# Mutating a helical minibinder against a Hymenobacter Imm33-like protein

The starting design is a 92-residue minibinder that lays its third helix across the target, an Imm33-like domain-containing protein from Hymenobacter. Every structure and binding outcome here is a computed prediction, with no assay behind it.

Target: MAGFESFVEAQQQVCAAFDVEWKPFGFDAIVGVSRNLGQVPPTHGLRLVSEQDGVEWFLWSGEYTDADDFFEPVHASHLIERAPKVIRYLALSSGFRFLIDDAGYEDVWFDEALLLP

Starting binder: NASREAERELARRLAPVIASARRDLERLARENPGEEIIERYFRALDEIIEEAVRGEPGKRERVIRRLERLVGMIFRLKLVKNMRRLREEREQ

Folding the sequences together gives this model.
Amino acid sequence: MAGFESFVEAQQQVCAAFDVEWKPFGFDAIVGVSRNLGQVPPTHGLRLVSEQDGVEWFLWSGEYTDADDFFEPVHASHLIERAPKVIRYLALSSGFRFLIDDAGYEDVWFDEALLLP
Amino acid sequence: NASREAERELARRLAPVIASARRDLERLARENPGEEIIERYFRALDEIIEEAVRGEPGKRERVIRRLERLVGMIFRLKLVKNMRRLREEREQ
């Protein structure tokens, strides 16, 4: 299968493209994912700060809703099958967001509101 | 005149956003009683409403930016609460 090293190289390339120091984001980390992740375009992600080894990345496809069970915790390794295209963004630092679709559209930006208290 | 027209446009533009923000804060408060950050966000929303009602010329863009920033902060807080919930579910 495409190796773990292939995903690391993609993360390094994305970090370089956005002037972020690469730090590993491993597949044992927990991410919050919508139940429909990878099933409909577009796919969104954002990274919050966590101070207690909590979930930092929130990833969803289609429309966000406020349902209590909208996000579920999974190991990032689940993304290899569910949404491999998001893995390259996961080494970006807190405050980053992305929006991608199935046709190659990509938007990556820093959202300072994510870091405000 | 132009001032009255600007006041009507601002009220129409902001009212649905303000109502949505208030609903989010009320839910956050019910689920997280006594948290000071939520109380601060209620006060910030009230200040934005008061400024919007005054309708001062030259302040329209400031009011809009303050509201947009607060909406983003509320969204972040909703996700922070989800982050804590997801961590707690893992420990069980």
């Amino acid at each position: 299968m495409a190796g773990f090293e292939s995903f690391v190289e993609a993360q390094q390339q994305v970090c370089a493209a956005f002037d972020v120091e690469w730090k590993p984001f491993g597949f044992d980390a927990i991410v919050g994912v919508s139940r429909n992740l990878g099933q409909v375009p577009p796919t969104h992600g954002l990274r919050l700060v966590s101070e207690q080894d909590g979930v930092e990345w929130f990833l969803w496809s289609g429309e966000y809703t406020d349902a209590d069970d909208f996000f579920e915790p999974v190991h990032a390794s689940h993304l290899i099958e569910r949404a491999p295209k998001v893995i390259r963004y996961l080494a970006l630092s807190s405050g980053f967001r992305f929006l991608i679709d199935d046709a190659g559209y990509e938007d990556v930006w820093f959202d300072e509101a994510l870091l405000l208290p | 005149n132009a001032s009255r027209e600007a006041e009507r446009e601002l009220a129409r533009r902001l009212a649905p956003v303000i109502a949505s923000a208030r609903r989010d804060l009320e839910r956050l408060a019910r689920e997280n009683p006594g948290e000071e950050i939520i109380e601060r966000y209620f006060r910030a929303l009230d200040e934005i409403i008061e400024e919007a009602v005054r309708g001062e010329p030259g302040k329209r863009e400031r009011v809009i930016r303050r509201l947009e920033r607060l909406v983003g902060m509320i969204f972040r807080l909703k996700l922070v609460k989800n982050m804590r919930r997801l961590r707690e579910e893992r420990e069980q």

Binder residues Phe75, Leu79, Met83 and Leu86 cover a hydrophobic stretch that includes the target's Leu46, Val55, Phe58 and Phe71. The binder's Arg27 and Lys78 pair with the target's Asp68 and Asp66, while its Arg76 lies against the target's C-terminal tail.

Each step mutates the parent, meaning the best design so far. Mutated residues belong to the binder, and the partners they contact belong to the target.

## Step 1: Asp24→His, Met73→Leu, Arg87→Ala

Q: Do these mutations hurt or help predicted binding?

A: They hurt badly. Asp24 sits near the like-charged Asp66, Met73 rests on Leu116, and Arg87 grazes Gln52 and Gly54. Removing a repulsion sounds useful, but the variant has no reliable pose to show what goes wrong.

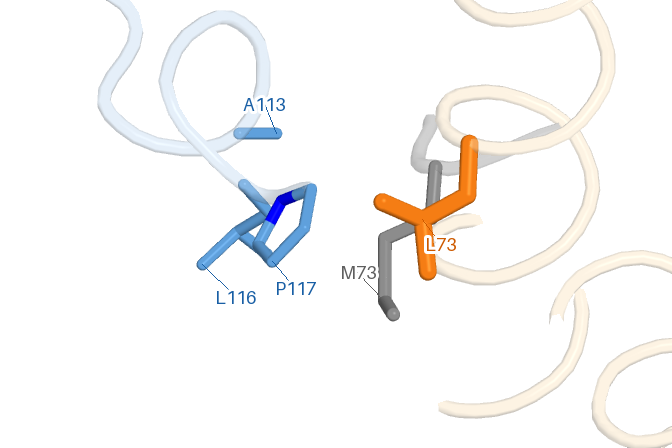
Met73→Leu near the target's Ala113, Leu116 and Pro117, with the old side chain gray, the new one orange and target residues blue. In every panel, a dashed line is a polar contact in that particular model; only those that persist from model to model count as bonds in the text.

## Step 2: Val80→Trp, Leu86→Tyr, Arg87→Gln

Q: Would this trio be expected to raise or lower binding?

A: Lower it sharply, most likely. Val80 only brushes Leu48, while Leu86 nestles among Val55, Phe71, Glu72 and Pro73. The larger aromatics may not fit, but the variant's placement is too uncertain to tell.

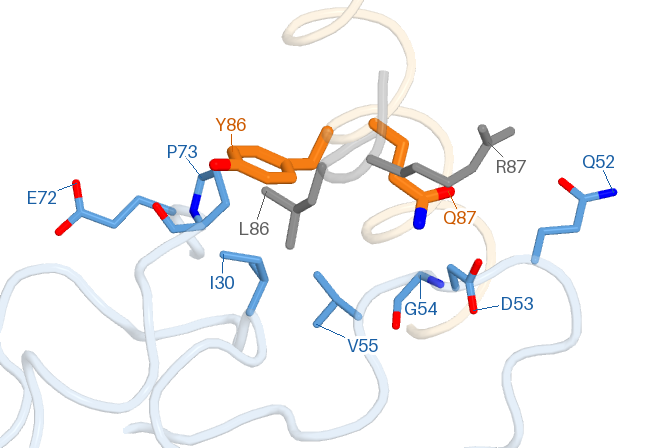
Leu86→Tyr and Arg87→Gln overlaid on the parent's pose, near target Gln52, Val55 and Pro73.

## Step 3: Glu31→Arg, Phe75→Met, Leu86→Met

Q: Does this set strengthen or weaken the modelled complex?

A: It weakens it greatly. Arg31 could relieve Glu31's repulsion with Asp68, but the methionines disturb Phe75's fit against Leu46, Trp60 and Tyr64 and Leu86's beside Pro73. No dependable structure emerges to separate these effects.

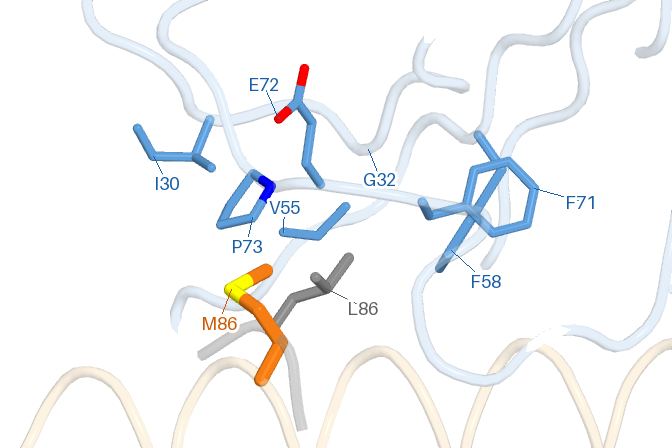
Leu86→Met overlaid on the parent's pose, near target Val55, Phe71 and Pro73.

## Step 4: Leu86→Arg

Q: What is the predicted binding consequence?

A: Enhanced binding. Position 86 trades its packing against Val55, Phe71, Glu72 and Pro73 for a hydrogen bond to Phe71's backbone, suggesting that a long donor suits this spot. Elsewhere, binder Asn82 gains a bond to Asp68's backbone as Arg85 loses one. This variant becomes the parent.

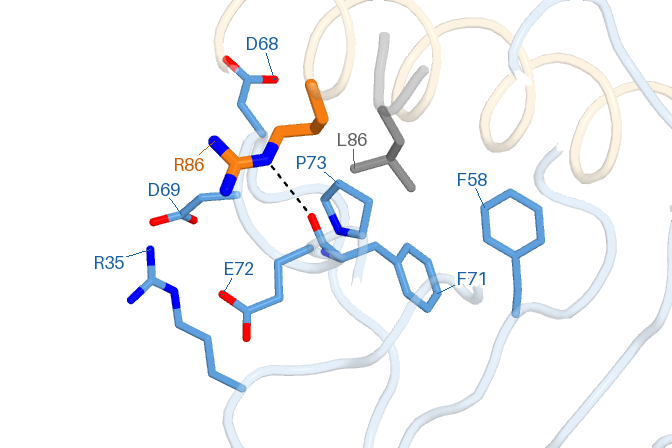
Leu86→Arg near target Asp69, Phe71 and Pro73.

## Step 5: Tyr41→Trp, Arg84→Phe, Arg86→Lys

Q: Is this combination predicted to hurt or help?

A: It hurts severely. In the parent, Tyr41 bonds to Pro117's backbone, Arg84 skims Gln52, and Arg86 bonds to Phe71's backbone. The variant cannot be placed with confidence, leaving the cause open.

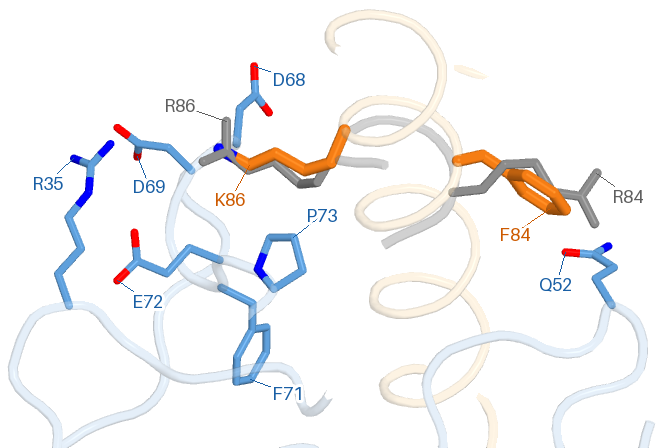
Arg86→Lys and Arg84→Phe near target Gln52, Asp69 and Phe71.

## Step 6: Phe75→Leu, Val80→Arg, Arg87→Phe

Q: Should these mutations raise or lower expected binding?

A: Raise it, most likely. Where Val80 made glancing contact, Arg80 lies along Leu48 and Phe58, bonds to the backbones of Val49 and Val55, and forms salt bridges with Glu51 and Asp53. Phe87 gives up a bond to Asp53's backbone and settles against Asp53, Val55 and Pro73. Leu75 keeps only Leu46. Credit cannot be divided here, and all three mutations enter the new parent.

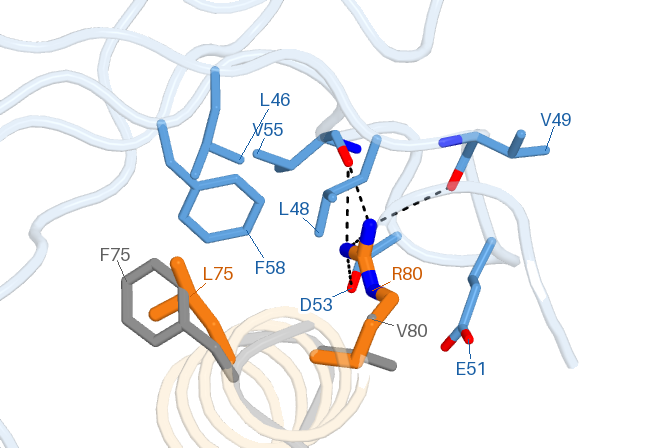
Val80→Arg and Phe75→Leu near target Leu46, Glu51, Asp53 and Phe58.

## Step 7: Arg27→Lys, Met83→Phe, Phe87→His

Q: Is the predicted complex strengthened or weakened?

A: Much weakened. Lys27 loses the salt bridge to Asp68 and the bond to Asp66's backbone, and His87 holds none of Phe87's contacts. Phe83 adds Gly32 and Phe71 to methionine's partners, apparently without compensating.

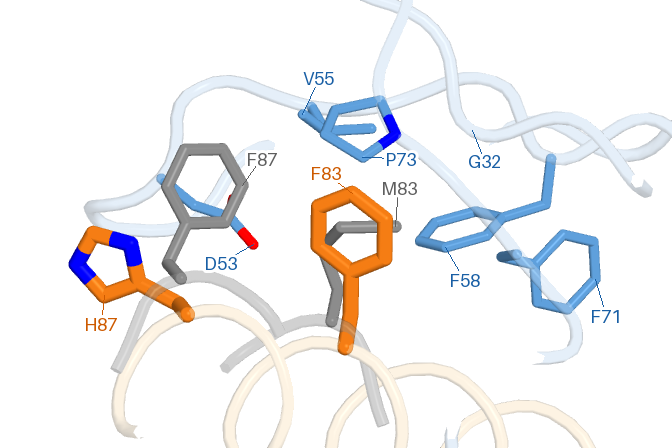
Met83→Phe and Phe87→His near target Val55, Phe58 and Pro73.

## Step 8: Arg80→Trp, Asn82→Met, Phe87→Met

Q: How does modelled binding respond?

A: It is reduced. Trp80 merely grazes Leu48 and Val49, abandoning arginine's polar network. Met82 swaps bonds to the Ala67 and Asp68 backbones for contact with Phe71, and Met87 retains only Pro73. The lost polar pairings are a plausible cause.

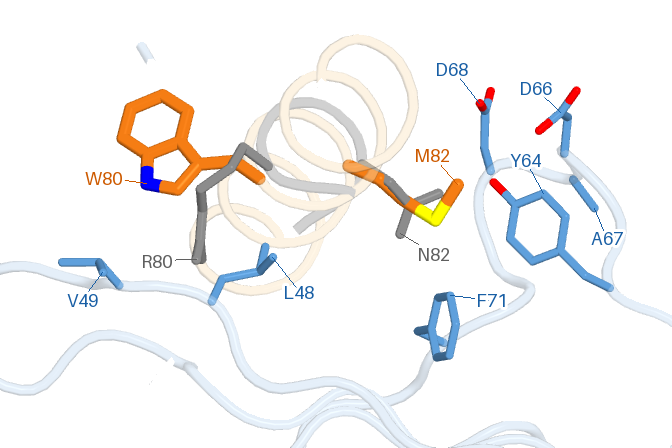
Arg80→Trp and Asn82→Met near target Leu48, Asp68 and Phe71.

## Step 9: Arg40→Lys, Leu79→Gln, Met83→Lys

Q: Do these changes hurt or help in the prediction?

A: They hurt a great deal, leaving no trustworthy pose. Arg40 bonds to Pro117's backbone, while Leu79 and Met83 cover the hydrophobic patch around Phe58. Burying polar groups there is probably costly.

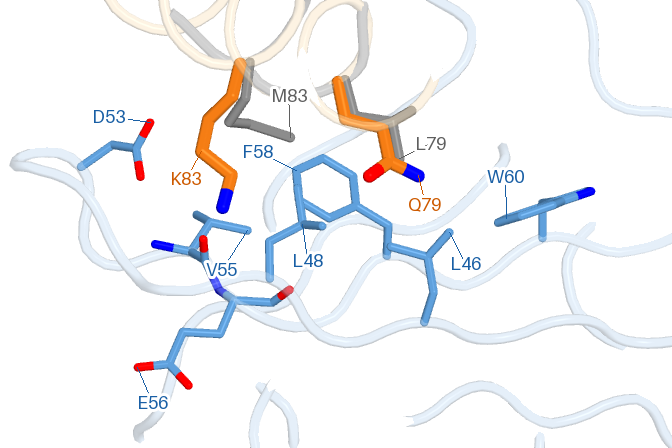
Leu79→Gln and Met83→Lys overlaid on the parent's pose, near target Leu46, Val55 and Phe58.

## Step 10: Leu79→Phe, Met83→Glu, Phe87→Leu

Q: Would expected binding rise or fall?

A: Fall steeply, most likely. Phe79 may crowd leucine's place among Leu46, Phe58 and Phe71, Glu83 brings charge to a greasy surface, and Leu87 removes the ring beside Pro73. With the binding mode unresolved, these remain guesses.

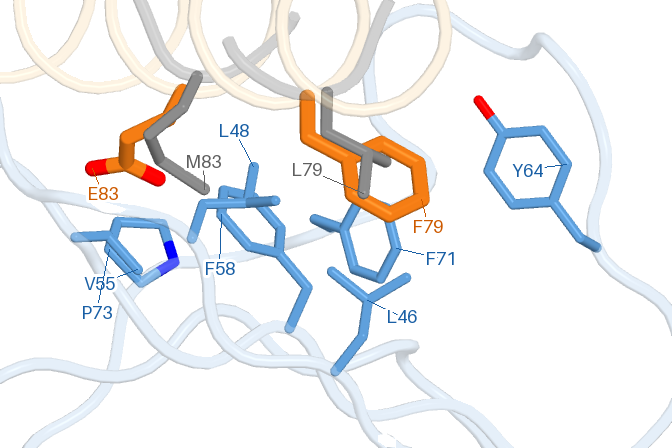
Leu79→Phe and Met83→Glu near target Leu46, Phe58 and Phe71.

## Step 11: Arg76→Phe

Q: Does this mutation strengthen or weaken the computed complex?

A: It weakens it drastically, and no convincing pose survives. Arg76 lies against Leu48 and Leu114, so those hydrophobic contacts alone don't explain the result. Perhaps the site needs arginine's flexibility or its polar tip.

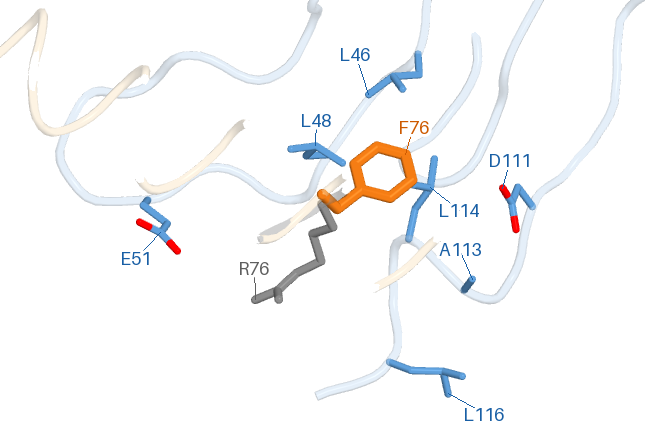
Arg76→Phe overlaid on the parent's pose, near target Leu48, Leu114 and Leu116.

## Step 12: Arg69→Phe

Q: What does this mean for predicted binding?

A: Reduced binding. Arg69 forms a salt bridge with Glu112 and leans on Ala113 and Leu116, whereas Phe69 only skims Glu112 and Ala113. Both charge and reach seem useful here.

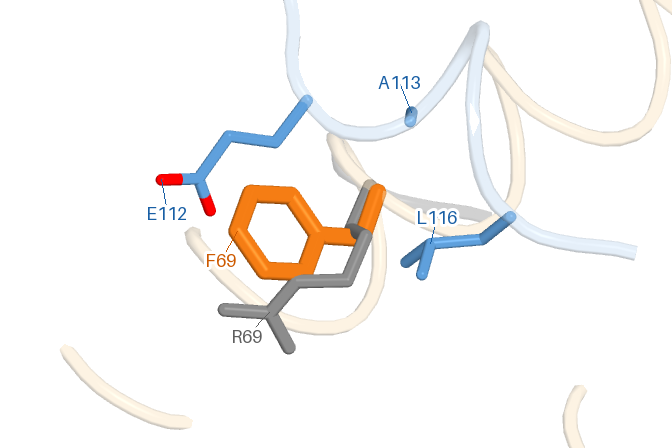
Arg69→Phe near target Glu112, Ala113 and Leu116.

## Step 13: Ile37→Val, Met73→Leu, Phe87→Arg

Q: Does this trio hurt or help modelled binding?

A: It hurts heavily, and the pose becomes uncertain. Ile37 scarcely reaches Pro117, but Met73 covers Ala113 and Leu116, and Phe87 covers Val55 and Pro73. Met73→Leu also appears in step 1, though never alone.

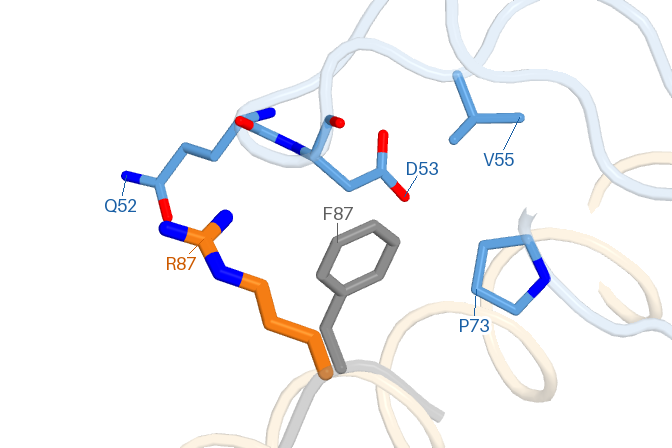
Phe87→Arg near target Asp53, Val55 and Pro73.

## Step 14: Arg86→Lys

Q: Would lysine be expected to raise or lower binding?

A: Neither; binding likely stays about the same. Lys86 keeps the bond to Phe71's backbone and exchanges contact with Asp69 for a bond to Asp68's backbone. This hints that step 5's loss came from its other mutations. The parent keeps arginine.

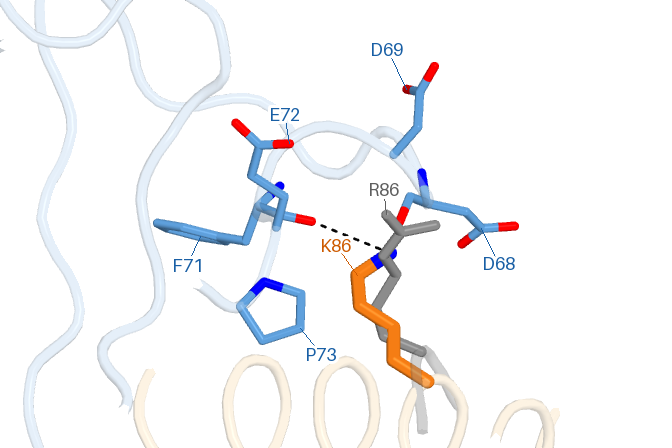
Arg86→Lys near target Asp68, Asp69 and Phe71.

## Step 15: Arg80→Ile

Q: Does isoleucine strengthen or weaken the predicted complex?

A: It weakens it. Ile80 still touches Glu51 but loses the salt bridges, the backbone bonds and the packing against Leu48 and Phe58. This lone mutation supports a real contribution from Arg80 in step 6.

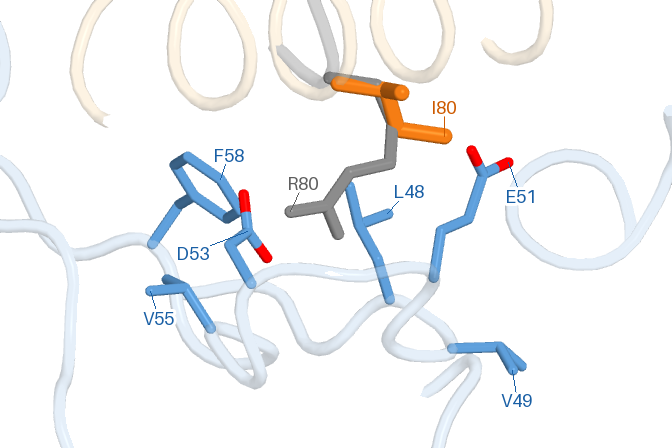
Arg80→Ile near target Leu48, Glu51 and Asp53.

## Step 16: Lys78→Arg, Met83→Phe, Phe87→Arg

Q: What is the expected effect on binding?

A: Greatly reduced binding. Arg78 preserves lysine's contacts with Tyr64 and Asp66, and Phe83 adds Phe71, but Arg87 lets go of Val55 and Pro73. Binder Arg27 also loses its salt bridge to Asp68. As in step 7, enlarging position 83 while replacing Phe87 fares poorly.

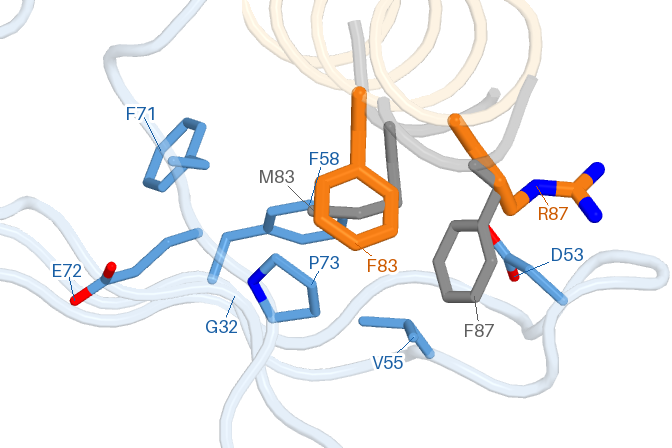
Met83→Phe and Phe87→Arg near target Asp53, Phe71 and Pro73.

## Step 17: Arg27→Glu, Asn82→Ile, Arg84→Glu

Q: Are these mutations predicted to hurt or help?

A: They hurt badly, with no credible placement on the target. Arg27 and Arg84 pair with Asp68 and Glu51, so reversing their charges probably creates repulsion. Isoleucine also cannot make Asn82's bonds to the target backbone.

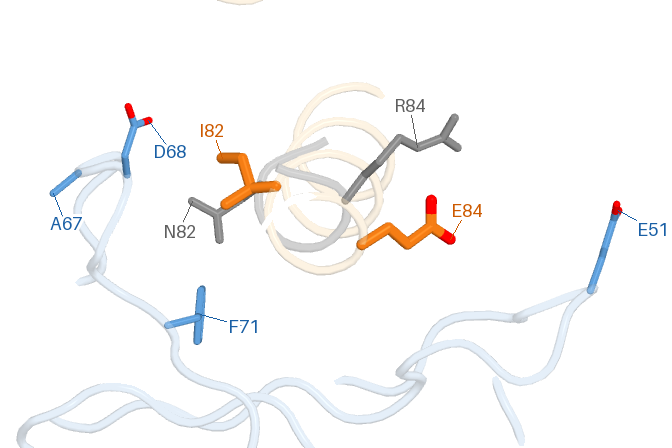
Asn82→Ile and Arg84→Glu near target Glu51, Ala67 and Asp68.

## Step 18: Arg80→Phe, Arg86→Pro, Phe87→Ile

Q: Is this set expected to raise or lower binding?

A: Lower it substantially, most likely. Phenylalanine cannot supply Arg80's salt bridges, proline cannot bond to Phe71 as Arg86 does and may kink the helix, and isoleucine lacks Phe87's flat face. No reliable pose is available to test these explanations.

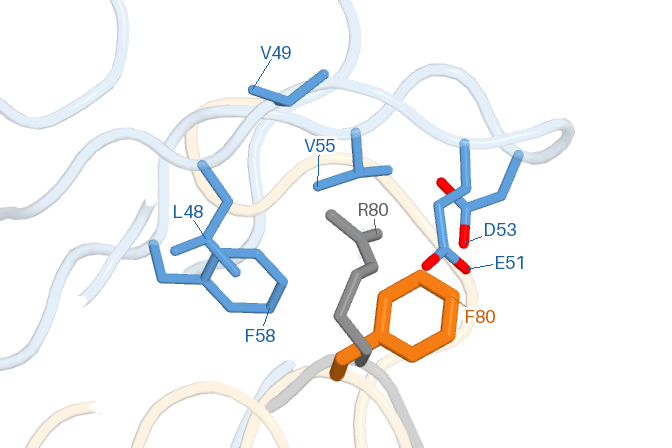
Arg80→Phe overlaid on the parent's pose, near target Glu51, Asp53 and Phe58.

## Step 19: Val53→Ala, Gly72→Ala, Asn82→Gln

Q: Do these mutations strengthen or weaken the modelled complex?

A: They strengthen it. Gln82 keeps the bond to Ala67's backbone, drops the one to Asp68's, and gains a hydrogen bond to Tyr64 plus packing against Tyr64, Asp66 and Phe71. Ala72 touches the target only lightly and may steady the helix, while binder position 53 has no lasting contact before or after. Elsewhere, binder Arg27 gains a salt bridge with Asp66 and Tyr41 releases Pro117. Gln82 is a plausible contributor, though not isolated, and all three are kept.

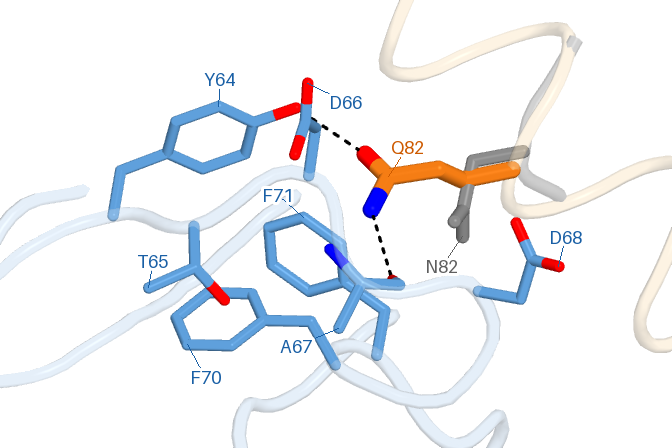
Asn82→Gln near target Tyr64, Asp66, Ala67 and Phe71.

## The resulting design

The best design is that of step 19, carrying Val53→Ala, Gly72→Ala, Phe75→Leu, Val80→Arg, Asn82→Gln, Leu86→Arg and Arg87→Phe. It is predicted to bind far better than the start, with a confidently modelled interface.

Final binder: NASREAERELARRLAPVIASARRDLERLARENPGEEIIERYFRALDEIIEEAARGEPGKRERVIRRLERLVAMILRLKLRKQMRRRFEEREQ

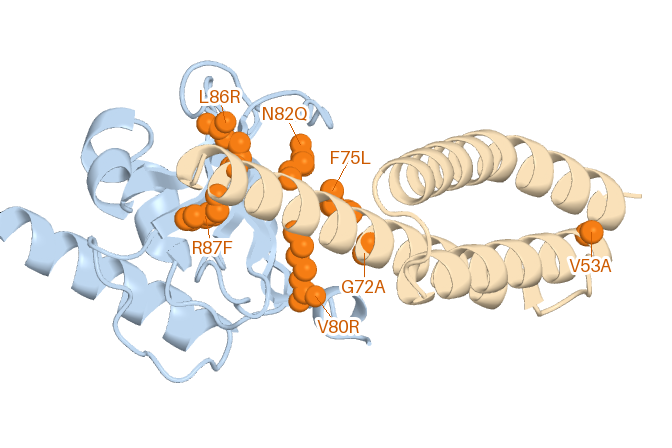
The whole final complex, with the target pale blue, the binder pale orange and side chains that differ from the start as orange spheres.

## What this target wants

The predictions favor a helix with a hydrophobic center and positively charged edges. Binder Leu75, Leu79, Met83 and Phe87 cover the target surface formed by Leu46, Val55, Phe58, Tyr64, Phe71 and Pro73, while Met73 rests on the tail at Ala113 and Leu116.

Around that center, they favor long side chains that donate hydrogen bonds. Single mutations support binder Arg80 by the target's Glu51, Arg69 and Arg76 along its tail, and arginine or lysine at 86 for its Phe71 backbone. Contacts also suggest keeping Gln82 by the target's Tyr64, and Arg27, Arg84 and Arg85 opposite its acidic loops.

The clearest things to avoid are phenylalanine at binder position 69 or 76 and isoleucine at 80. Polar or bulkier residues at 79 and 83, replacements for Phe87, and acids facing the acidic loops also accompany predicted losses, though only in combination with other mutations.